Target: COMM domain-containing protein 6 from Xenopus laevis.

Target sequence: MFERELEALGFEKTGDLIKIVPPDLFAELCQQSVQHLQRQRSGVDCHAIFQSFQAVGVHISEDELRKIIRGMTALFSTAAKYNVTCEELLSMLISKLPKQILQVIRHVWNEEGKHLCELQKSRDLLPSGELVDFHWKIGMAVSSDSCRSLNHPYVTVELKVADYSGQITSKILELTIPEFKNFHKQFKEMSAVLETV

Starting minibinder: SRAREEIVERMVAKVKNPKNRLISRFLLMLILKKGERAKERLSEIFELAEEGEETGDYERAQRRVEEATRRYAQ

The structures and binding outcomes here are all predictions, with no affinity measurements behind them.

## Trial 1

Problem: The starting minibinder is the first template. What does M11K+L27Y do to it?

Solution: The pair is predicted to diminish binding greatly. In helix 1, K11 keeps target M190 but loses V193, putting a charge against a nonpolar patch. In helix 2, Y27 keeps leucine's partners, target F134 and F187, adds F183 and hydrogen-bonds to W136. The charge or crowding by the larger ring could be responsible.

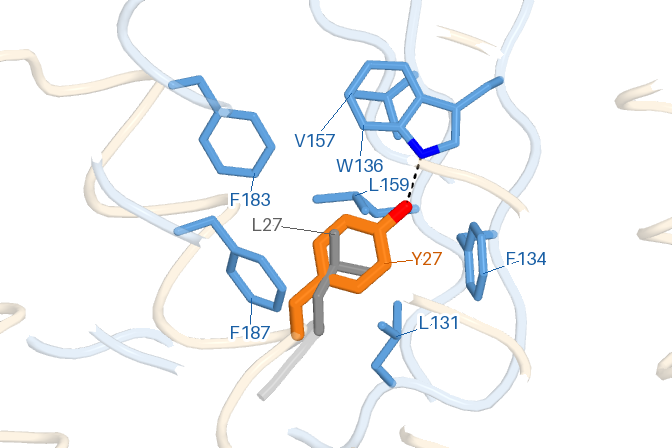
L27Y near target F134, W136, F183 and F187, with the old side chain gray, the new one orange and target residues blue. These views use one predicted model apiece and draw its polar contacts as dashes; only those that persist from model to model count as bonds in the text.

## Trial 2

Problem: How does R21Y+F46I compare with the same template?

Solution: It ranks lower. In helix 2, Y21 trades arginine's salt bridge to target D124 for a hydrogen bond to the R123 backbone. In helix 3, I46 still touches target W136, F180, F183, H184 and F187, but may fill this aromatic pocket less well than phenylalanine. Either swap could carry the cost.

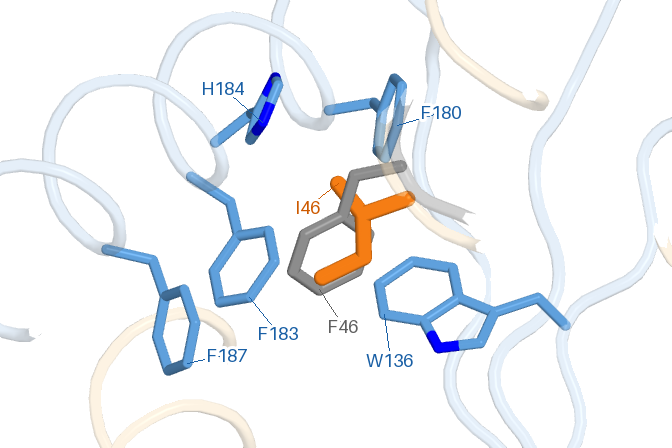
F46I among target W136, F180, F183, H184 and F187.

## Trial 3

Problem: What follows from L27I+A61W?

Solution: These swaps are expected to reduce affinity sharply, so the template stays. I27 keeps target F187 but exchanges F134 for F183. In helix 4, W61 lies against target I138 and P153, where alanine only grazed I138. Branching near the backbone at 27 or bulk at 61 may disturb the fit.

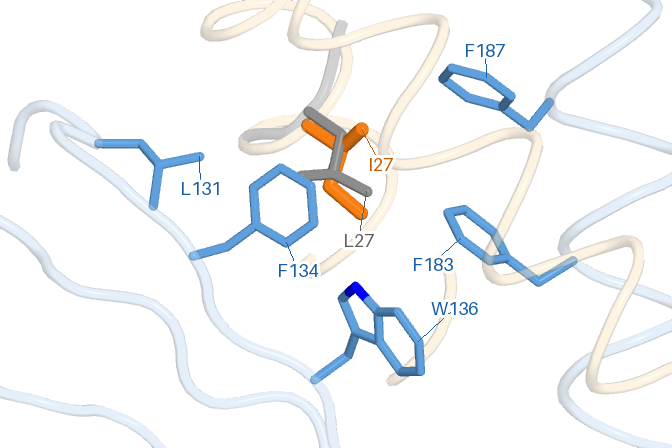
L27I beside target F134, F183 and F187.

## Trial 4

Problem: Where does F26Y+E53L rank?

Solution: It ranks slightly higher and becomes the template. In helix 2, Y26 preserves the ring's packing with target P127, L131 and V161, adds L159 and hydrogen-bonds to the S128 backbone. In helix 3, L53 gives up a salt bridge to target K181 and settles against nonpolar V155, I177 and F180. Both changes suit their surroundings, and either may contribute.

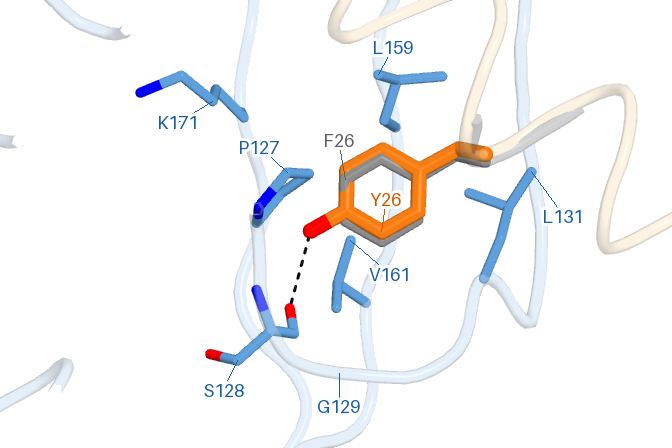
F26Y with target P127, S128, L131, L159 and V161.

## Trial 5

Problem: What does R2F+E36K do to the new template?

Solution: Predicted binding is about unchanged, and neither swap is kept. In helix 1, R2 only brushed target V44 and D45, whereas F2 rests on R66, K67 and R70. In helix 3, K36 removes a like-charge pairing with target E195 but scarcely reaches it. These plausible gains bring no net benefit.

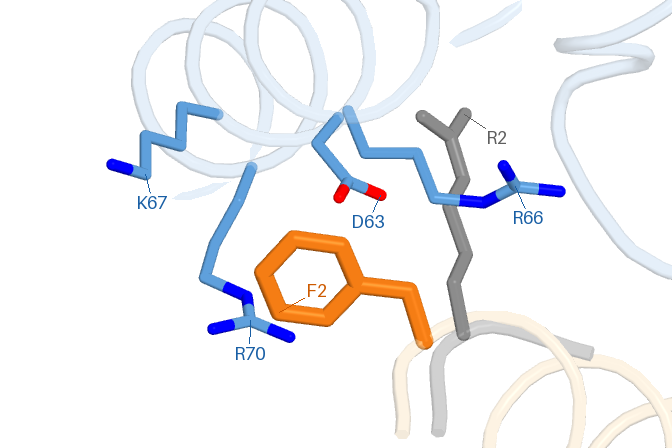
R2F near target R66, K67 and R70, with the old binder laid onto the new pose.

## Trial 6

Problem: What is the effect of the charge reversal E50R?

Solution: It ranks level with the template, which stays. Glutamate in helix 3 hydrogen-bonded to target H184, while arginine makes only glancing contact with F180. Because this swap stands alone, it suggests that the hydrogen bond is dispensable.

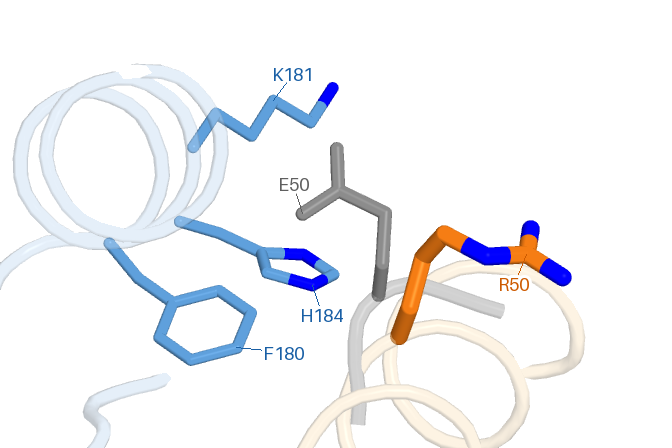
E50R near target F180, K181 and H184.

## Trial 7

Problem: How does A49Y+L53I in helix 3 fare?

Solution: Expected affinity hardly moves, and the template stands. Alanine touched target I138 and F180; Y49 also reaches W136, K137 and V155 and hydrogen-bonds to the strand's backbone. I53 keeps target I177 and F180 while exchanging V155 for I138. A broader footprint need not improve the prediction.

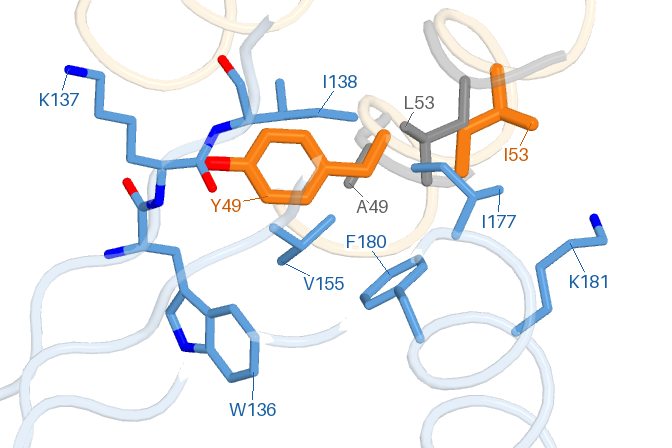
A49Y+L53I against target W136, K137, I138, V155, I177 and F180.

## Trial 8

Problem: Does A13Q+I23M shift the ranking?

Solution: It ranks about the same and is set aside. In helix 1, Q13 hydrogen-bonds to the backbone of target R39 and R41, where alanine made little contact. In helix 2, M23 retains target V157, L173, L175 and F183 but loses W136. The effects may be small or may cancel.

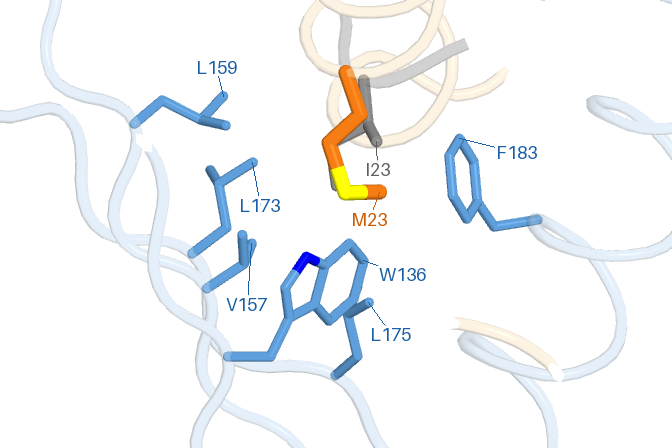
I23M among target W136, V157, L173, L175 and F183.

## Trial 9

Problem: What happens with K19W+S24V in helix 2?

Solution: The variant ranks worse and is dropped. W19 lies on target L173 and L175 but forfeits lysine's salt bridge to E179 and hydrogen bond to the E174 backbone. V24 meets target F183, F187 and M190, where serine was barely engaged. The lost polar links may outweigh the added packing, though valine's poor fit to helices could also matter.

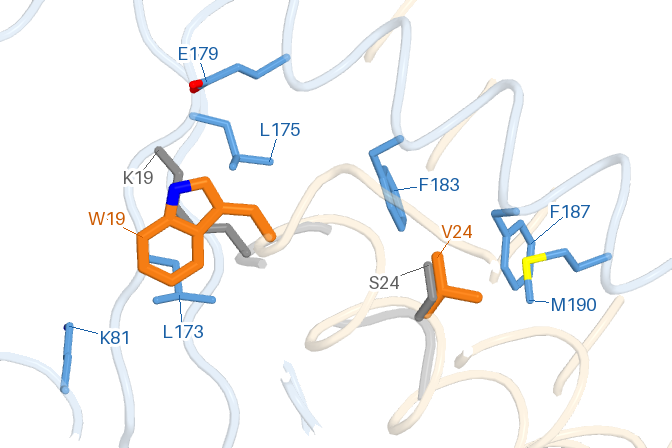
K19W+S24V with target L173, L175, E179, F183, F187 and M190.

## Trial 10

Problem: How does the template respond to R41M+Q62I?

Solution: Predicted binding holds steady, so the template remains. Position 41 in helix 3 has no consistent target partner in either model. In helix 4, Q62 touched target K137 and hydrogen-bonded to the I138 backbone, while I62 merely skims I138. That bond appears not to be essential.

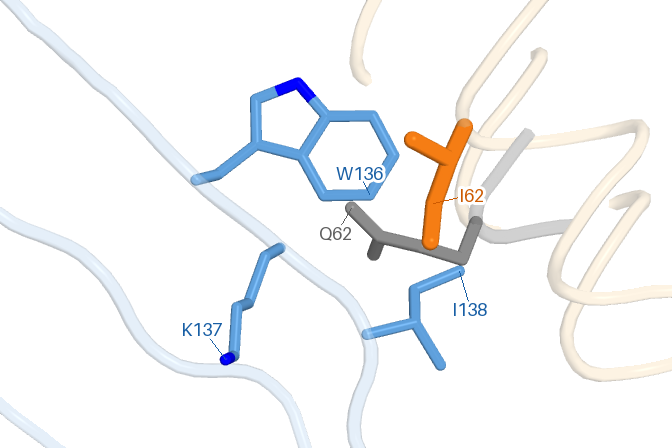
Q62I beside target W136, K137 and I138.

## Trial 11

Problem: What comes of adding two acids with R4E+L22E?

Solution: The rank is essentially unchanged, and neither is adopted. Position 4 in helix 1 stays at the fringe of target L194 and V197. In helix 2, E22 keeps leucine's contact with target P127 and forms a salt bridge to K171, which may help this site accommodate a charge.

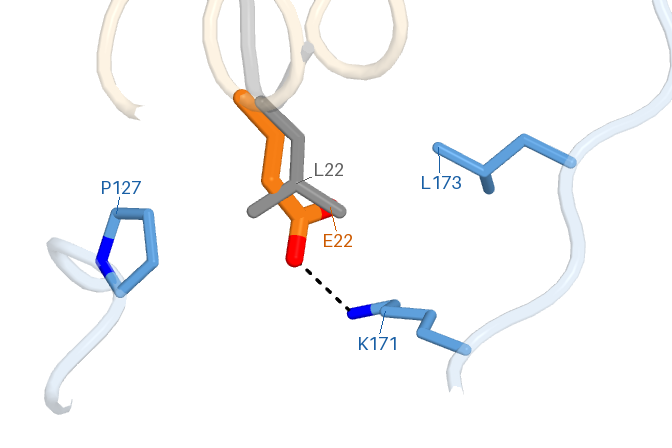
L22E near target P127, K171 and L173.

## Trial 12

Problem: Where does N20L+L28M in helix 2 fall?

Solution: It is predicted to diminish binding, leaving the template in place. L20 still touches target F183 but loses asparagine's hydrogen bond to the E179 backbone. M28 holds target F187 and M190 but releases S191 and L194. That hydrogen bond also disappears in neutral trials, so its loss alone is an unlikely explanation; poorer packing at 28 may contribute.

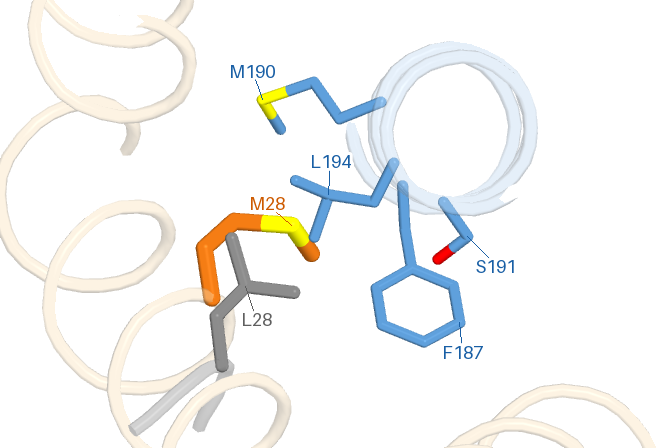
L28M against target F187, M190, S191 and L194.

## Trial 13

Problem: What does K34R in helix 2 do?

Solution: It ranks slightly better and is carried into the template. Lysine had no stable target contact, and arginine only grazes target L131 and V132. The small gain belongs to this swap, but the contacts do not explain it.

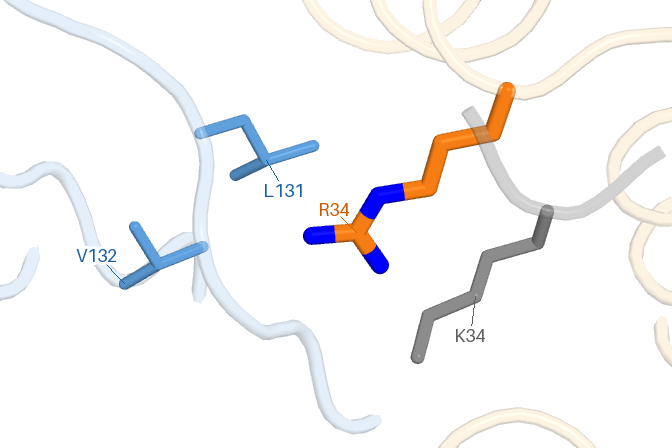
K34R near target L131 and V132.

## Trial 14

Problem: How does K33H+T69N compare with the updated template?

Solution: The two rank about equally, so the swaps are left out. In helix 2, H33 loses lysine's salt bridge to target E130 and finds no lasting replacement. In helix 4, position 69 moves from target F134 to H135. The salt bridge seems to add little, unless N69 compensates.

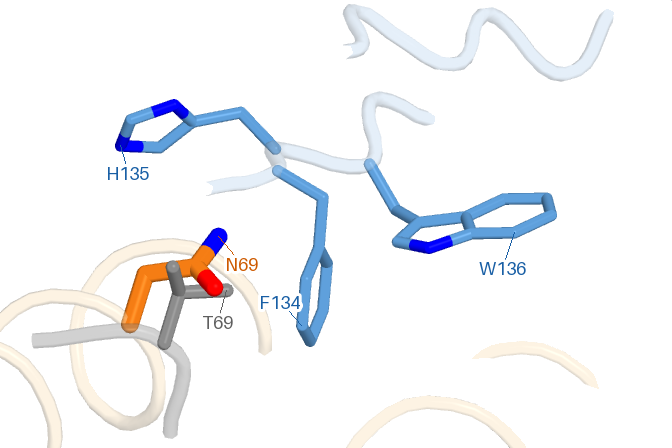
T69N beside target F134, H135 and W136.

## Trial 15

Problem: What about E5D+T69N?

Solution: No appreciable change in affinity is expected, and the template stays. Neither acid at position 5 in helix 1 engages the target consistently. N69 barely reaches target F134, which threonine rested on. Two neutral trials sharing T69N suggest that this contact matters little.

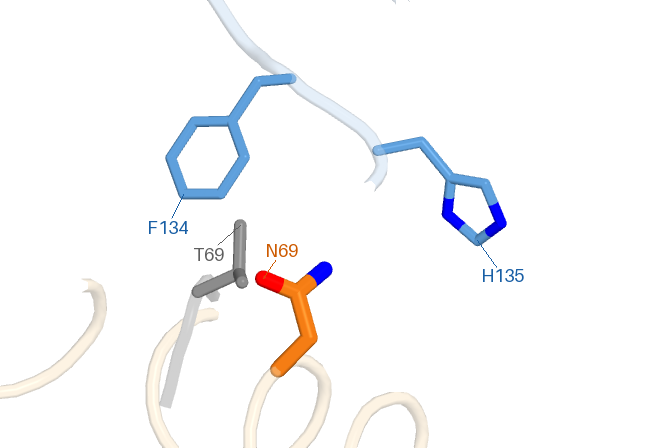
T69N near target F134 and H135.

## Trial 16

Problem: What results from I23L+T69W?

Solution: The pair ranks slightly lower and is not kept. L23 retains target L173 and F183 and gains L159, but loses W136, V157 and L175. W69 keeps target F134 and adds a hydrogen bond to D133. Leucine may match the pocket less closely than isoleucine, although the tryptophan cannot be cleared of blame.

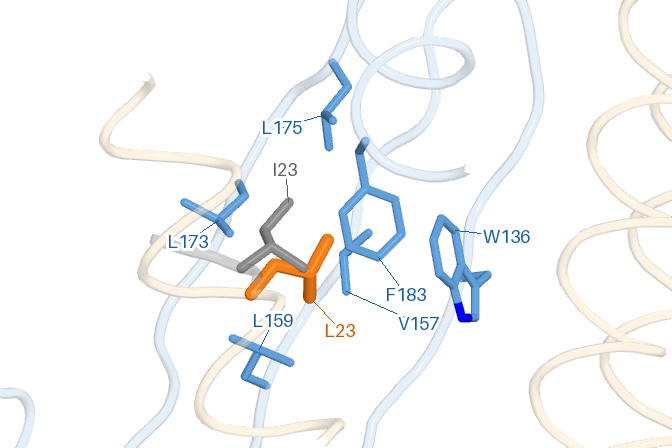
I23L among target W136, V157, L159, L173, L175 and F183.

## Trial 17

Problem: How do the two aromatic swaps L53F+Q62Y fare?

Solution: They leave predicted binding much as it was, and the template holds. F53 touches the same target residues as leucine: I138, V155, I177 and F180. Y62 lies on target K137 and I138 without glutamine's backbone hydrogen bonds. Both sites seem to have room for a ring.

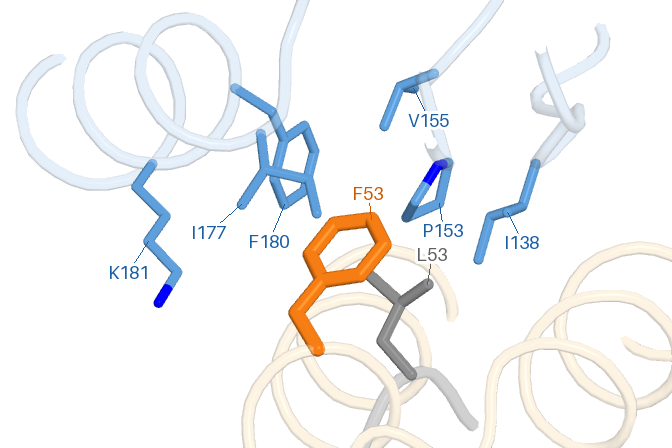
L53F against target I138, V155, I177 and F180.

## Trial 18

Problem: What is the effect of R25H+L30Y in helix 2?

Solution: The pair is predicted to boost binding and joins the template. H25 rests on target P127, where arginine touched L126. Y30 keeps leucine's partners, target L131 and F134. Rings may cover the proline and phenylalanine surfaces better, but neither swap is tested alone, and binder R2 and E9 also gain hydrogen bonds to target H36.

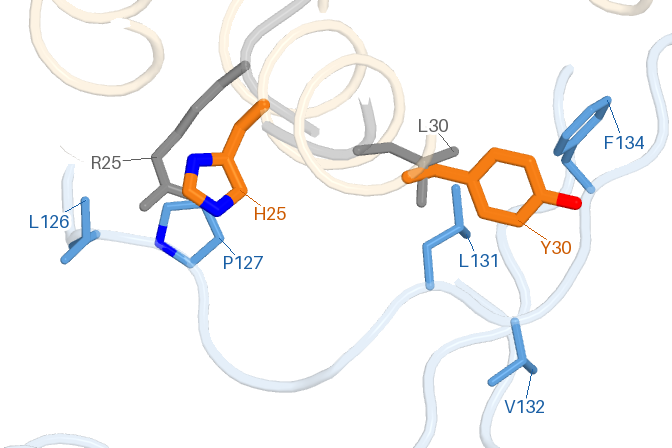
R25H+L30Y with target L126, P127, L131 and F134.

## Trial 19

Problem: What does K39E+E47D in helix 3 do to this template?

Solution: It ranks about the same and is not adopted. E39 turns a salt bridge with target E195 into a like-charge pairing, while D47 preserves the bridge to target K188. Binder E36 no longer sits close to E195, which may offset the new repulsion.

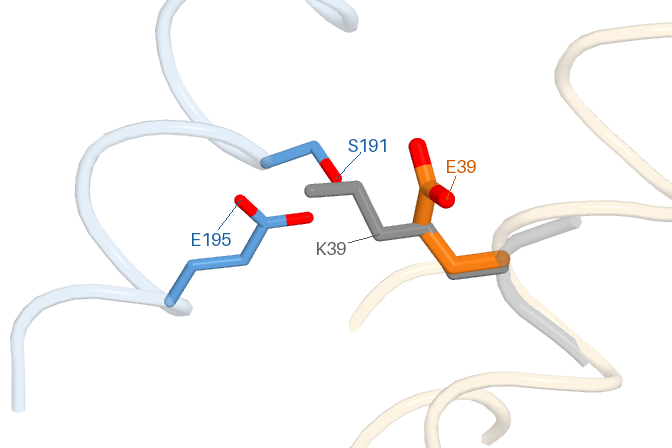
K39E near target S191 and E195.

## What the target wants

The best design is the template from trial 18, carrying R25H+F26Y+L30Y+K34R+E53L. It ranks far higher than the start, and its interface is predicted with confidence.

Final sequence: SRAREEIVERMVAKVKNPKNRLISHYLLMYILKRGERAKERLSEIFELAEEGLETGDYERAQRRVEEATRRYAQ

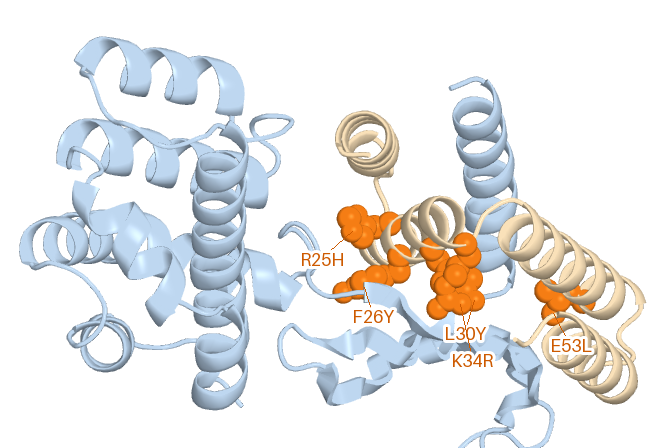
The final complex, with the target pale blue, the binder pale orange and side chains that differ from the start as orange spheres.

The predictions favor a nonpolar core on binder helices 2 and 3. Binder I23, L27, L28 and F46 together cover target F134, W136, F180, F183, F187 and M190, with binder M11 alongside in helix 1. Shape appears to matter as well as hydrophobicity: variants containing I23L, L27I, L28M or F46I rank lower to differing degrees, though each carries a second swap, and I23M is tolerated in its pairing.

Around this core, the models favor histidine at binder position 25 and tyrosines at 26 and 30, facing the target stretch from P127 to F134. Position 53 suits a nonpolar side chain, with leucine, isoleucine and phenylalanine variants ranking alike, and arginine has a slight edge at 34. Binder K19 and R21, which pair with target E179 and D124, are prudent to keep.

The predictions argue against a charge at binder position 11, a reshaped side chain at 27, a smaller one at 46 and great bulk at 61, all inferred from paired swaps. Polar contacts at 33, 39, 50 and 62 appear more negotiable.